# Reading a minibinder's interface with a Tannerella DUF2442 protein

The starting design is an 82-residue minibinder that lays two helices against its target, a DUF2442 domain-containing protein from Tannerella. All structures and effects on binding described here come from computation rather than experiment.

Target sequence: MEKIKEVWFADGRIFVRTDQGRVHSRPLEAFPRLKRATEEQRKAYTIEMRGQALRWKEMDEDIHISSFYEVAEPEPNNEVAMLFMRFPGLKVQDVAQHMGVDESLLEKYLYGIRKPSPKRMEQLRSALRVPEKAM

Starting binder: MSFEEFIEELLDLIAYLEFLIIIIPRAIEKLRKAKSPDDKEEYLYEIKELIGKIIGVLIAIIALLENGKYFGDEDEEEEEEN

Structure prediction before any mutation:
Amino acid sequence: MEKIKEVWFADGRIFVRTDQGRVHSRPLEAFPRLKRATEEQRKAYTIEMRGQALRWKEMDEDIHISSFYEVAEPEPNNEVAMLFMRFPGLKVQDVAQHMGVDESLLEKYLYGIRKPSPKRMEQLRSALRVPEKAM
Amino acid sequence: MSFEEFIEELLDLIAYLEFLIIIIPRAIEKLRKAKSPDDKEEYLYEIKELIGKIIGVLIAIIALLENGKYFGDEDEEEEEEN
């Protein structure tokens, strides 16, 4: 198992260097709490689990080294993003609270890191009260 | 493998198991807060995936322990003689 030795942030990504000399990175969109964080909050991690995990105690975020083997990248032109563009004053936090869903999950949909099911997409349209076409 | 390599690998597997166990209560809390049957089904699937990973790690630990009977340190065989 690779062990994390160094962590840094650049170009909208989190980077790790491992004890095997490898460098991995993920987009911050894959970790919405970390994306929302300040530079000081991002630096306030500890390396735990024998070097296998990063922990941000203050935001209750844990990242295991295996997360750096995932390949999902943001897709900014996804259906959820286009739906939110129709309501530019609407905050993701308010929609998540209204729907009773985790804010980080809704943010992953918005960034395109995770694709909602067709049924979840319909729930989003209903929650945002998408207008009927004028007849 | 050497005895030391066996110990390190065993400790690494236990550490990964610890990580998986730590994050399960968060998935359960998401399920607890879910308001719709679809959200509940999604969070149940997430928990099932985590349990599947735990099962995989436990199998790997058992396999490692079974192979530990054959430590390379027990291999004091003679060098091939000229």

On binder helix 1, Leu11, Ala15 and Glu18 rest against the target's Met49–Arg50 loop, while Tyr16 and Phe19 meet the target's His64. The binder's Glu8, Asp12 and Arg26 form salt bridges around this patch. On helix 2, Asp39 and Glu42 pair with the target's Arg120.

Every replacement is in the binder, and each trial is built on and compared with the best design so far.

## Helix 1 along the target's Met49–Arg50 loop

Trial 1. What follows from changing alanine 15 to phenylalanine, phenylalanine 19 to threonine and lysine 35 to histidine?

Result: The modelled interface deteriorates, and no reliable pose emerges. A ring may crowd the space Ala15 occupies against the target's Met49 and Arg50, while threonine probably cannot match Phe19's reach across target Ala53, Asp62, Ile63 and His64. Lys35 has no steady contact to lose.

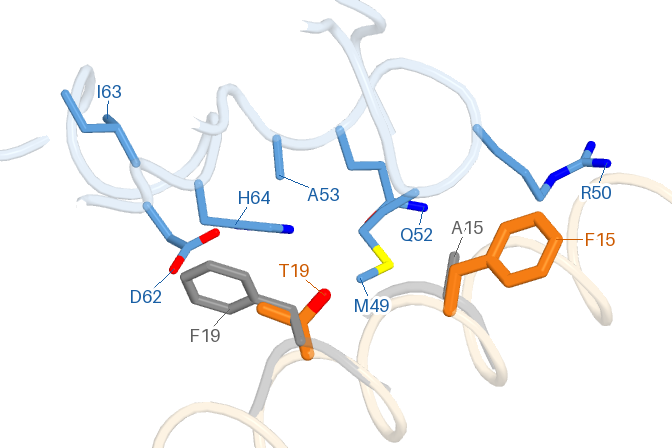
Phenylalanine 19 to threonine and alanine 15 to phenylalanine, overlaid on the earlier pose near Met49, Arg50 and His64, with old side chains gray, new ones orange and target residues blue. Throughout, dashed lines are the polar contacts of just the one model drawn; the text follows the consensus of the predictions, so the two can differ.

Trial 2. How does the design fare with aspartate 12 to lysine, alanine 15 to valine and glutamate 18 to tryptophan?

Result: The modelled interface deteriorates, leaving the binder's placement uncertain. Asp12 pairs with the target's Lys3 and Arg50, so lysine plausibly turns attraction into repulsion. The other replacements add bulk beside target Met49.

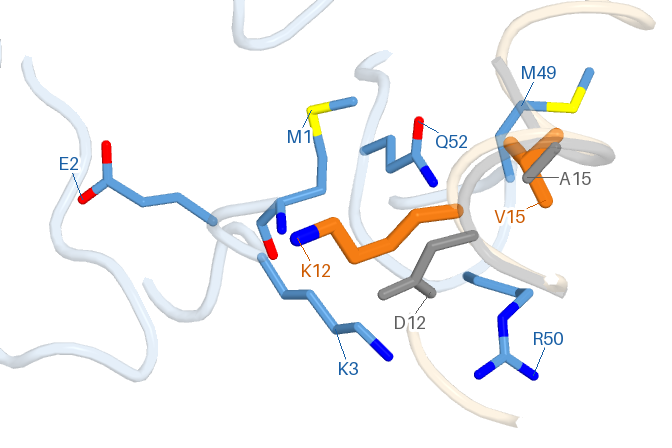
Aspartate 12 to lysine and alanine 15 to valine, overlaid on the earlier pose near target Lys3, Met49 and Arg50.

Trial 3. What about leucine 11 to aspartate, tyrosine 16 to phenylalanine and serine 36 to alanine?

Result: This set weakens the modelled interface and yields no dependable pose. Aspartate may forfeit Leu11's nonpolar packing on the target's Arg50, despite its complementary charge. Position 16, previously against target Met1 and His64, also loses its hydroxyl.

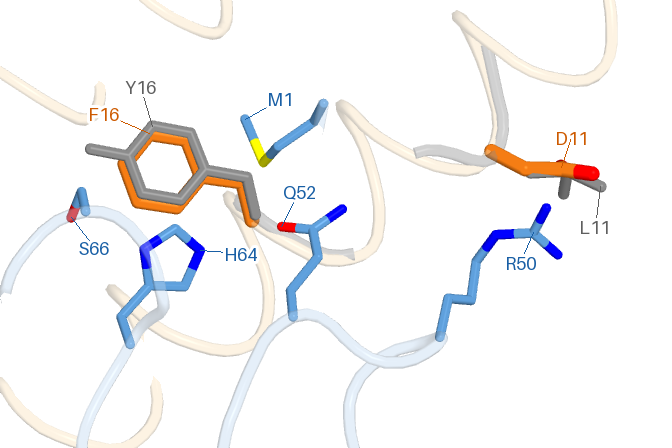
Tyrosine 16 to phenylalanine and leucine 11 to aspartate, with target Met1, Arg50 and His64.

## Charged positions on both helices

Trial 4. What happens with arginine 26 to tyrosine, lysine 35 to tyrosine and aspartate 38 to glutamine?

Result: The modelled interface deteriorates, with no settled pose. Losing Arg26's salt bridges to the target's Asp60 and Asp62 is a likely cause, since Lys35 and Asp38 contribute little contact beforehand.

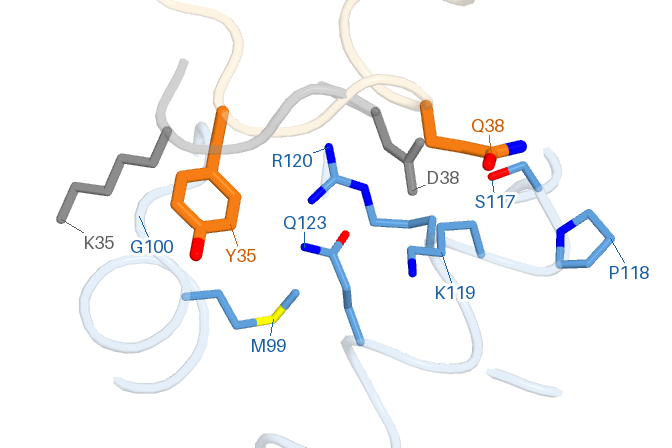
Aspartate 38 to glutamine and lysine 35 to tyrosine, near target Gly100, Lys119 and Gln123.

Trial 5. What is the effect of glutamate 18 to phenylalanine, aspartate 39 to glutamine and tyrosine 43 to valine?

Result: The modelled interface holds about level, and the design is not kept. The original residues meet the target's Met49, Arg120 and Leu105, respectively. With the new pose uncertain, contacts cannot explain the tolerance.

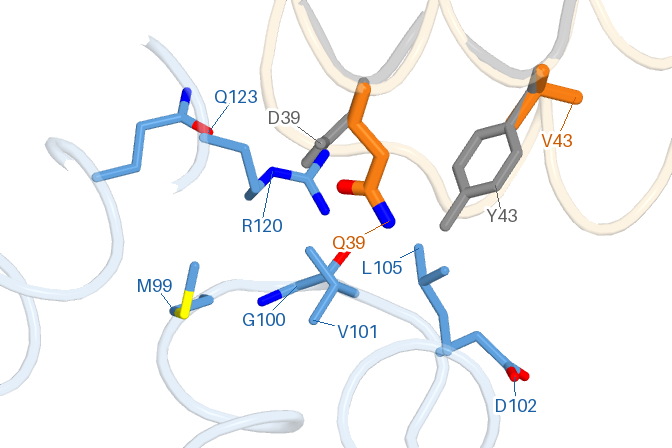
Aspartate 39 to glutamine and tyrosine 43 to valine, overlaid on the earlier pose near target Leu105 and Arg120.

Trial 6. How do leucine 11 to methionine, aspartate 12 to lysine and glutamate 18 to serine play out?

Result: The modelled interface deteriorates, and the binder finds no clear position. As in trial 2, Lys12 would face the target's positive Lys3 and Arg50, though altered packing at 11 and 18 could also matter.

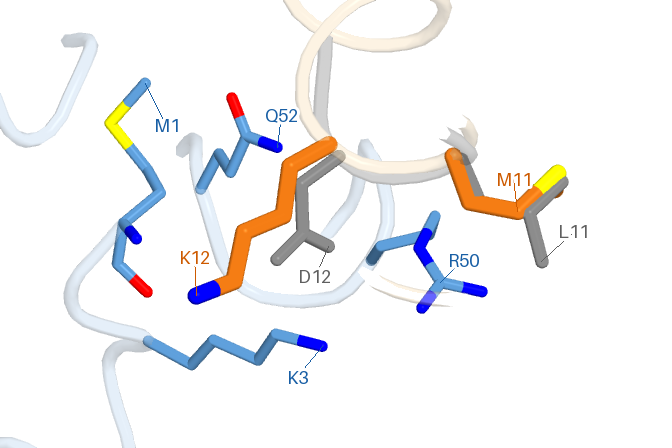
Aspartate 12 to lysine and leucine 11 to methionine, overlaid on the earlier pose near target Lys3 and Arg50.

Trial 7. What comes of glutamate 29 to lysine, glutamate 42 to aspartate and tyrosine 43 to asparagine?

Result: The modelled interface improves, and all three replacements carry forward. Asp42 keeps glutamate's links to the target's Tyr109, Arg114 and Arg120 and adds hydrogen bonds to Ser117. Asn43 trades packing on target Leu105 for a hydrogen bond to Arg114, while position 29 remains without a steady partner. Shorter polar side chains may fit this patch more closely.

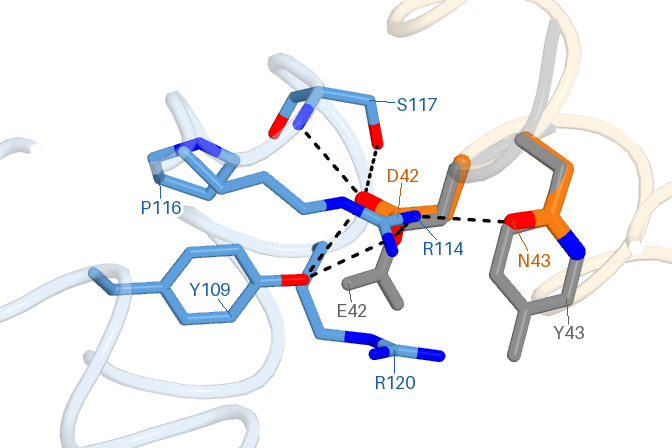
Glutamate 42 to aspartate and tyrosine 43 to asparagine near target Arg114, Ser117 and Arg120, with the old binder overlaid on the new pose.

## The helix 1 face and the flanking salt bridges

Trial 8. What do leucine 11 to lysine, alanine 15 to serine and isoleucine 23 to serine do?

Result: Together they worsen the modelled interface. Lys11 still lies against the target's Arg50 but brings a like charge close. Ser15 keeps alanine's contacts, whereas Ser23 loses isoleucine's packing on target Asp62. Repulsion and lost packing may both contribute.

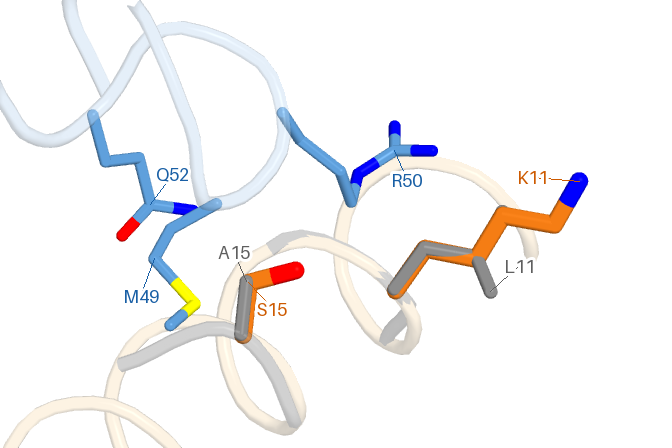
Alanine 15 to serine and leucine 11 to lysine near target Met49 and Arg50, with the old binder overlaid on the new pose.

Trial 9. What follows from glutamate 18 to aspartate, phenylalanine 19 to asparagine and aspartate 38 to asparagine?

Result: The modelled interface deteriorates sharply, and no trustworthy pose remains. Asparagine probably cannot replace Phe19's broad packing, and the shorter Asp18 may miss target Met49. Position 38 also loses the charge that by now pairs it with the target's Lys119.

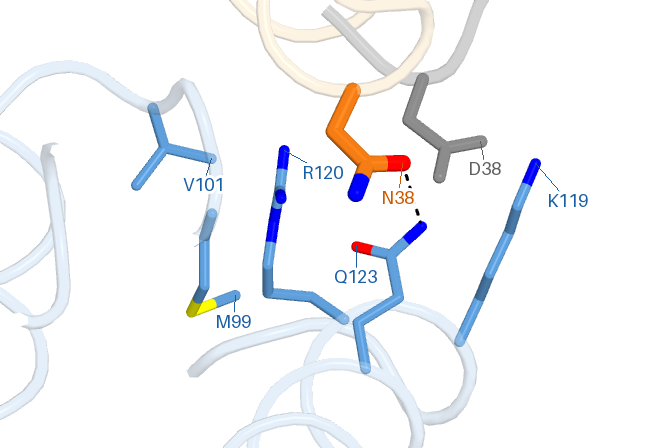
Aspartate 38 to asparagine, near target Lys119, Arg120 and Gln123.

Trial 10. How does the design respond to glutamate 9 to aspartate, arginine 26 to glutamate and aspartate 42 to serine?

Result: A large deterioration of the modelled interface follows, with the pose unresolved. Glu26 would confront the target's acidic Asp60 and Asp62, and Ser42 cannot form salt bridges with target Arg114 and Arg120. Glu9 has no steady partner, making it the least likely culprit.

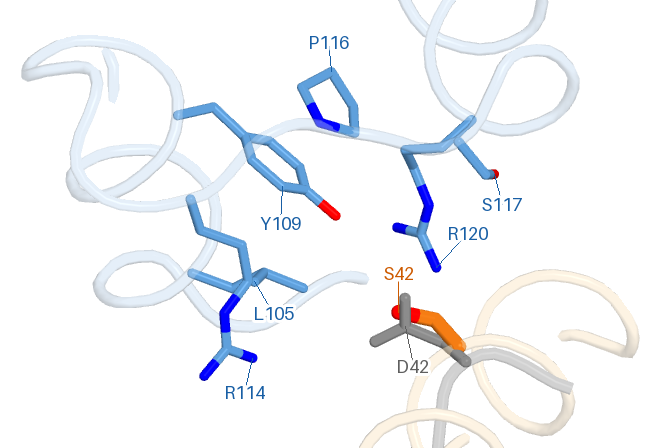
Aspartate 42 to serine, near target Tyr109, Arg114 and Arg120.

Trial 11. What about leucine 11 to aspartate, alanine 15 to tryptophan and tyrosine 16 to threonine?

Result: The modelled interface deteriorates greatly, without a convincing pose. Tryptophan may be too large beside the target's Met49 and Arg50, while the smaller Asp11 and Thr16 may give up packing on target Arg50 and His64.

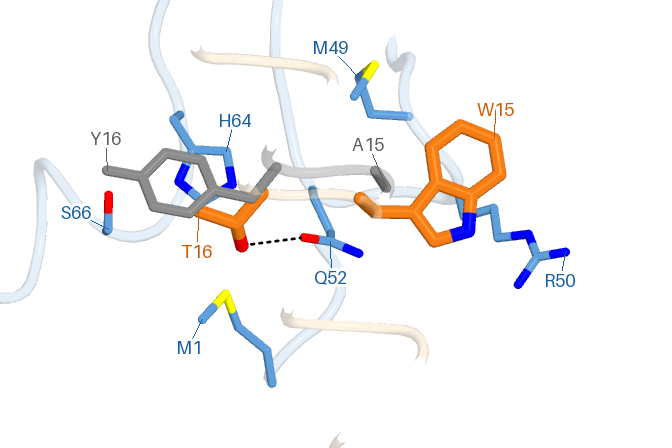
Alanine 15 to tryptophan and tyrosine 16 to threonine, near target Met49, Arg50 and His64.

Trial 12. What happens with arginine 26 to lysine, aspartate 38 to isoleucine and tyrosine 45 to phenylalanine?

Result: This combination improves the modelled interface and is kept. Lys26 preserves the salt bridges to the target's Asp60 and Asp62, adds a hydrogen bond to Asp60's backbone and avoids the close approach to Arg55. Ile38 gives up polar bonds but packs on target Lys119, Arg120 and Gln123, whose carbon chains can suit a nonpolar partner. Phe45 retains tyrosine's packing on target Lys115 through Pro118. No replacement can be credited alone.

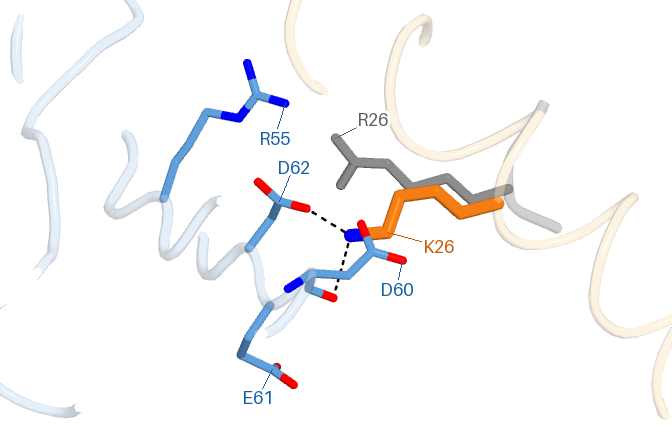
Arginine 26 to lysine, with target Arg55, Asp60 and Asp62.

## The aromatic contacts and their surroundings

Trial 13. What is the effect of alanine 15 to serine, tyrosine 16 to histidine and glutamate 41 to glutamine?

Result: The modelled interface deteriorates. Ser15 and His16 keep their predecessors' partners, but Gln41 loses a salt bridge to the target's Lys119. The binder's Ile22 also leaves target Arg55 as Lys26 nears that like charge, suggesting a less favorable seating.

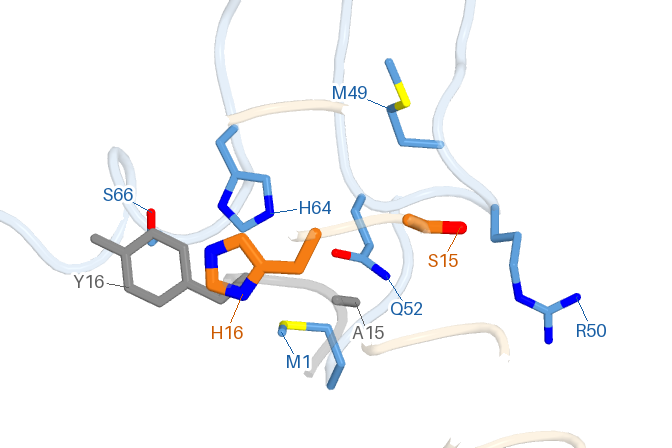
Tyrosine 16 to histidine and alanine 15 to serine, near target Met1, Met49 and His64.

Trial 14. How do isoleucine 22 to leucine, isoleucine 28 to threonine and glutamate 46 to histidine fare?

Result: The modelled interface improves, making this the best design so far. Leu22 packs on the target's Met49 and Arg55 as isoleucine does, position 28 still has no steady contact, and His46 drops a salt bridge to target Arg114. The binder's Ser36 gains a hydrogen bond to target Gln123, but the contacts do not clearly explain the gain.

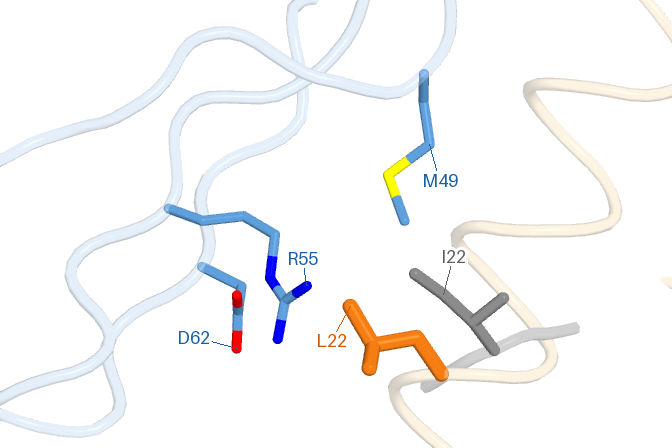
Isoleucine 22 to leucine, with target Met49, Arg55 and Asp62.

Trial 15. What comes of leucine 22 to phenylalanine, aspartate 39 to leucine and glutamate 41 to leucine?

Result: The modelled interface deteriorates markedly. Phe22 extends onto the target's Asp62 and may displace the binder's Phe19, which loses that contact. Lys26 also loses its hydrogen bond to target Asp60's backbone. Leu39 swaps the salt bridge with target Arg120 for packing, while position 41 has no steady contact before or after.

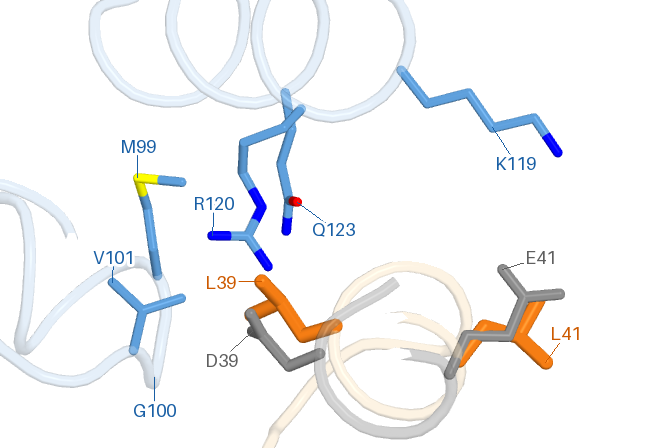
Aspartate 39 to leucine and glutamate 41 to leucine, near target Val101, Arg120 and Gln123.

Trial 16. What do tyrosine 16 to glutamate, isoleucine 23 to methionine and glutamate 41 to aspartate do?

Result: They set the modelled interface back. Glu16 keeps tyrosine's contacts with the target's Met1 and Gln52 but loses His64, and the binder's Glu8 parts from target Lys3. Met23's added packing on target Asp62 apparently does not compensate, and Asp41 finds no steady partner.

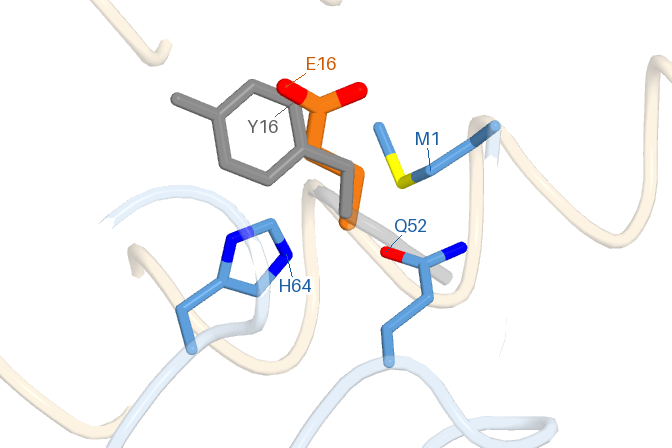
Tyrosine 16 to glutamate, with target Met1, Gln52 and His64.

Trial 17. What follows from glutamate 8 to aspartate, alanine 15 to valine and phenylalanine 19 to tyrosine?

Result: The modelled interface deteriorates steeply. The shorter Asp8 reaches the target's Arg50 but no longer Lys3, and Tyr19 loses target Ala53, Asp62 and Ile63. Val15 keeps its partners, but the binder's Glu18 and Leu22 leave target Met49. The added methyl groups at 15 or hydroxyl at 19 may push the helix out of place.

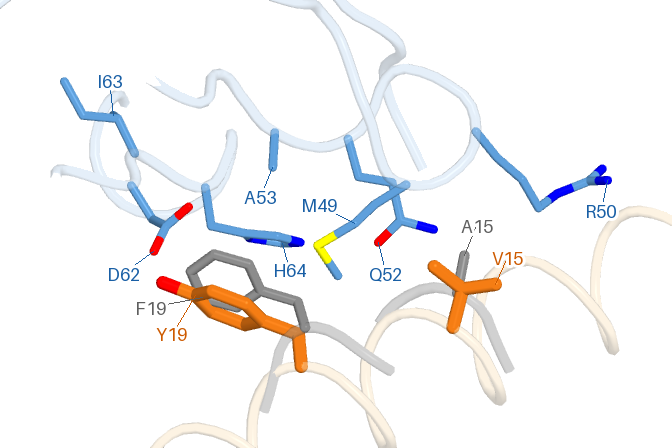
Phenylalanine 19 to tyrosine and alanine 15 to valine, near target Met49, Asp62 and His64.

## The whole interface

The best design overall comes from trial 14 and also carries the replacements from trials 7 and 12. Its modelled interface is far better than the starting one and is predicted with confidence.

Final binder: MSFEEFIEELLDLIAYLEFLILIIPKATKKLRKAKSPIDKEDNLFHIKELIGKIIGVLIAIIALLENGKYFGDEDEEEEEEN

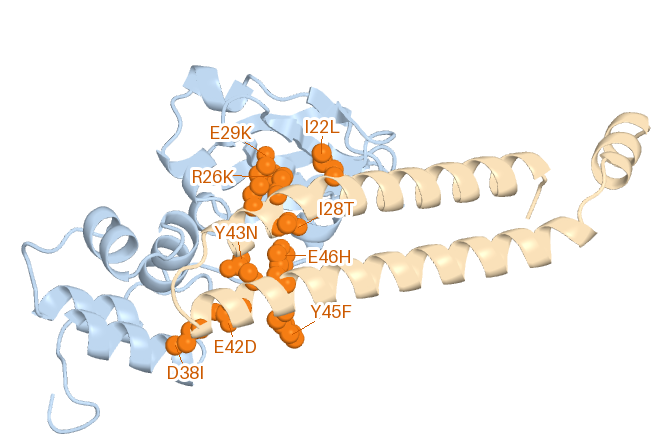
The final complex, with the target pale blue, the binder pale orange and side chains that differ from the start as orange spheres.

Because replacements come in groups, preferences at single positions are inferences. On binder helix 1, the predictions favor Glu8 and Asp12 facing the target's Lys3 and Arg50, with nonpolar Leu11 and small Ala15 against the Met49–Arg50 loop. They favor Tyr16 and Phe19 on target His64, Leu22 on target Met49 and Arg55, and Lys26 facing target Asp60 and Asp62.

On helix 2, they favor nonpolar Ile38 against the target's Lys119 and Gln123, with acidic Asp39 and Asp42 paired to target Arg120. Earlier contacts from binder positions 43 and 45 do not persist in the final model.

The predictions disfavor designs with positive charge at 11 or 12, an acid at 11 or 26, extra bulk at 15 or 22, or a small polar residue or tyrosine at 19.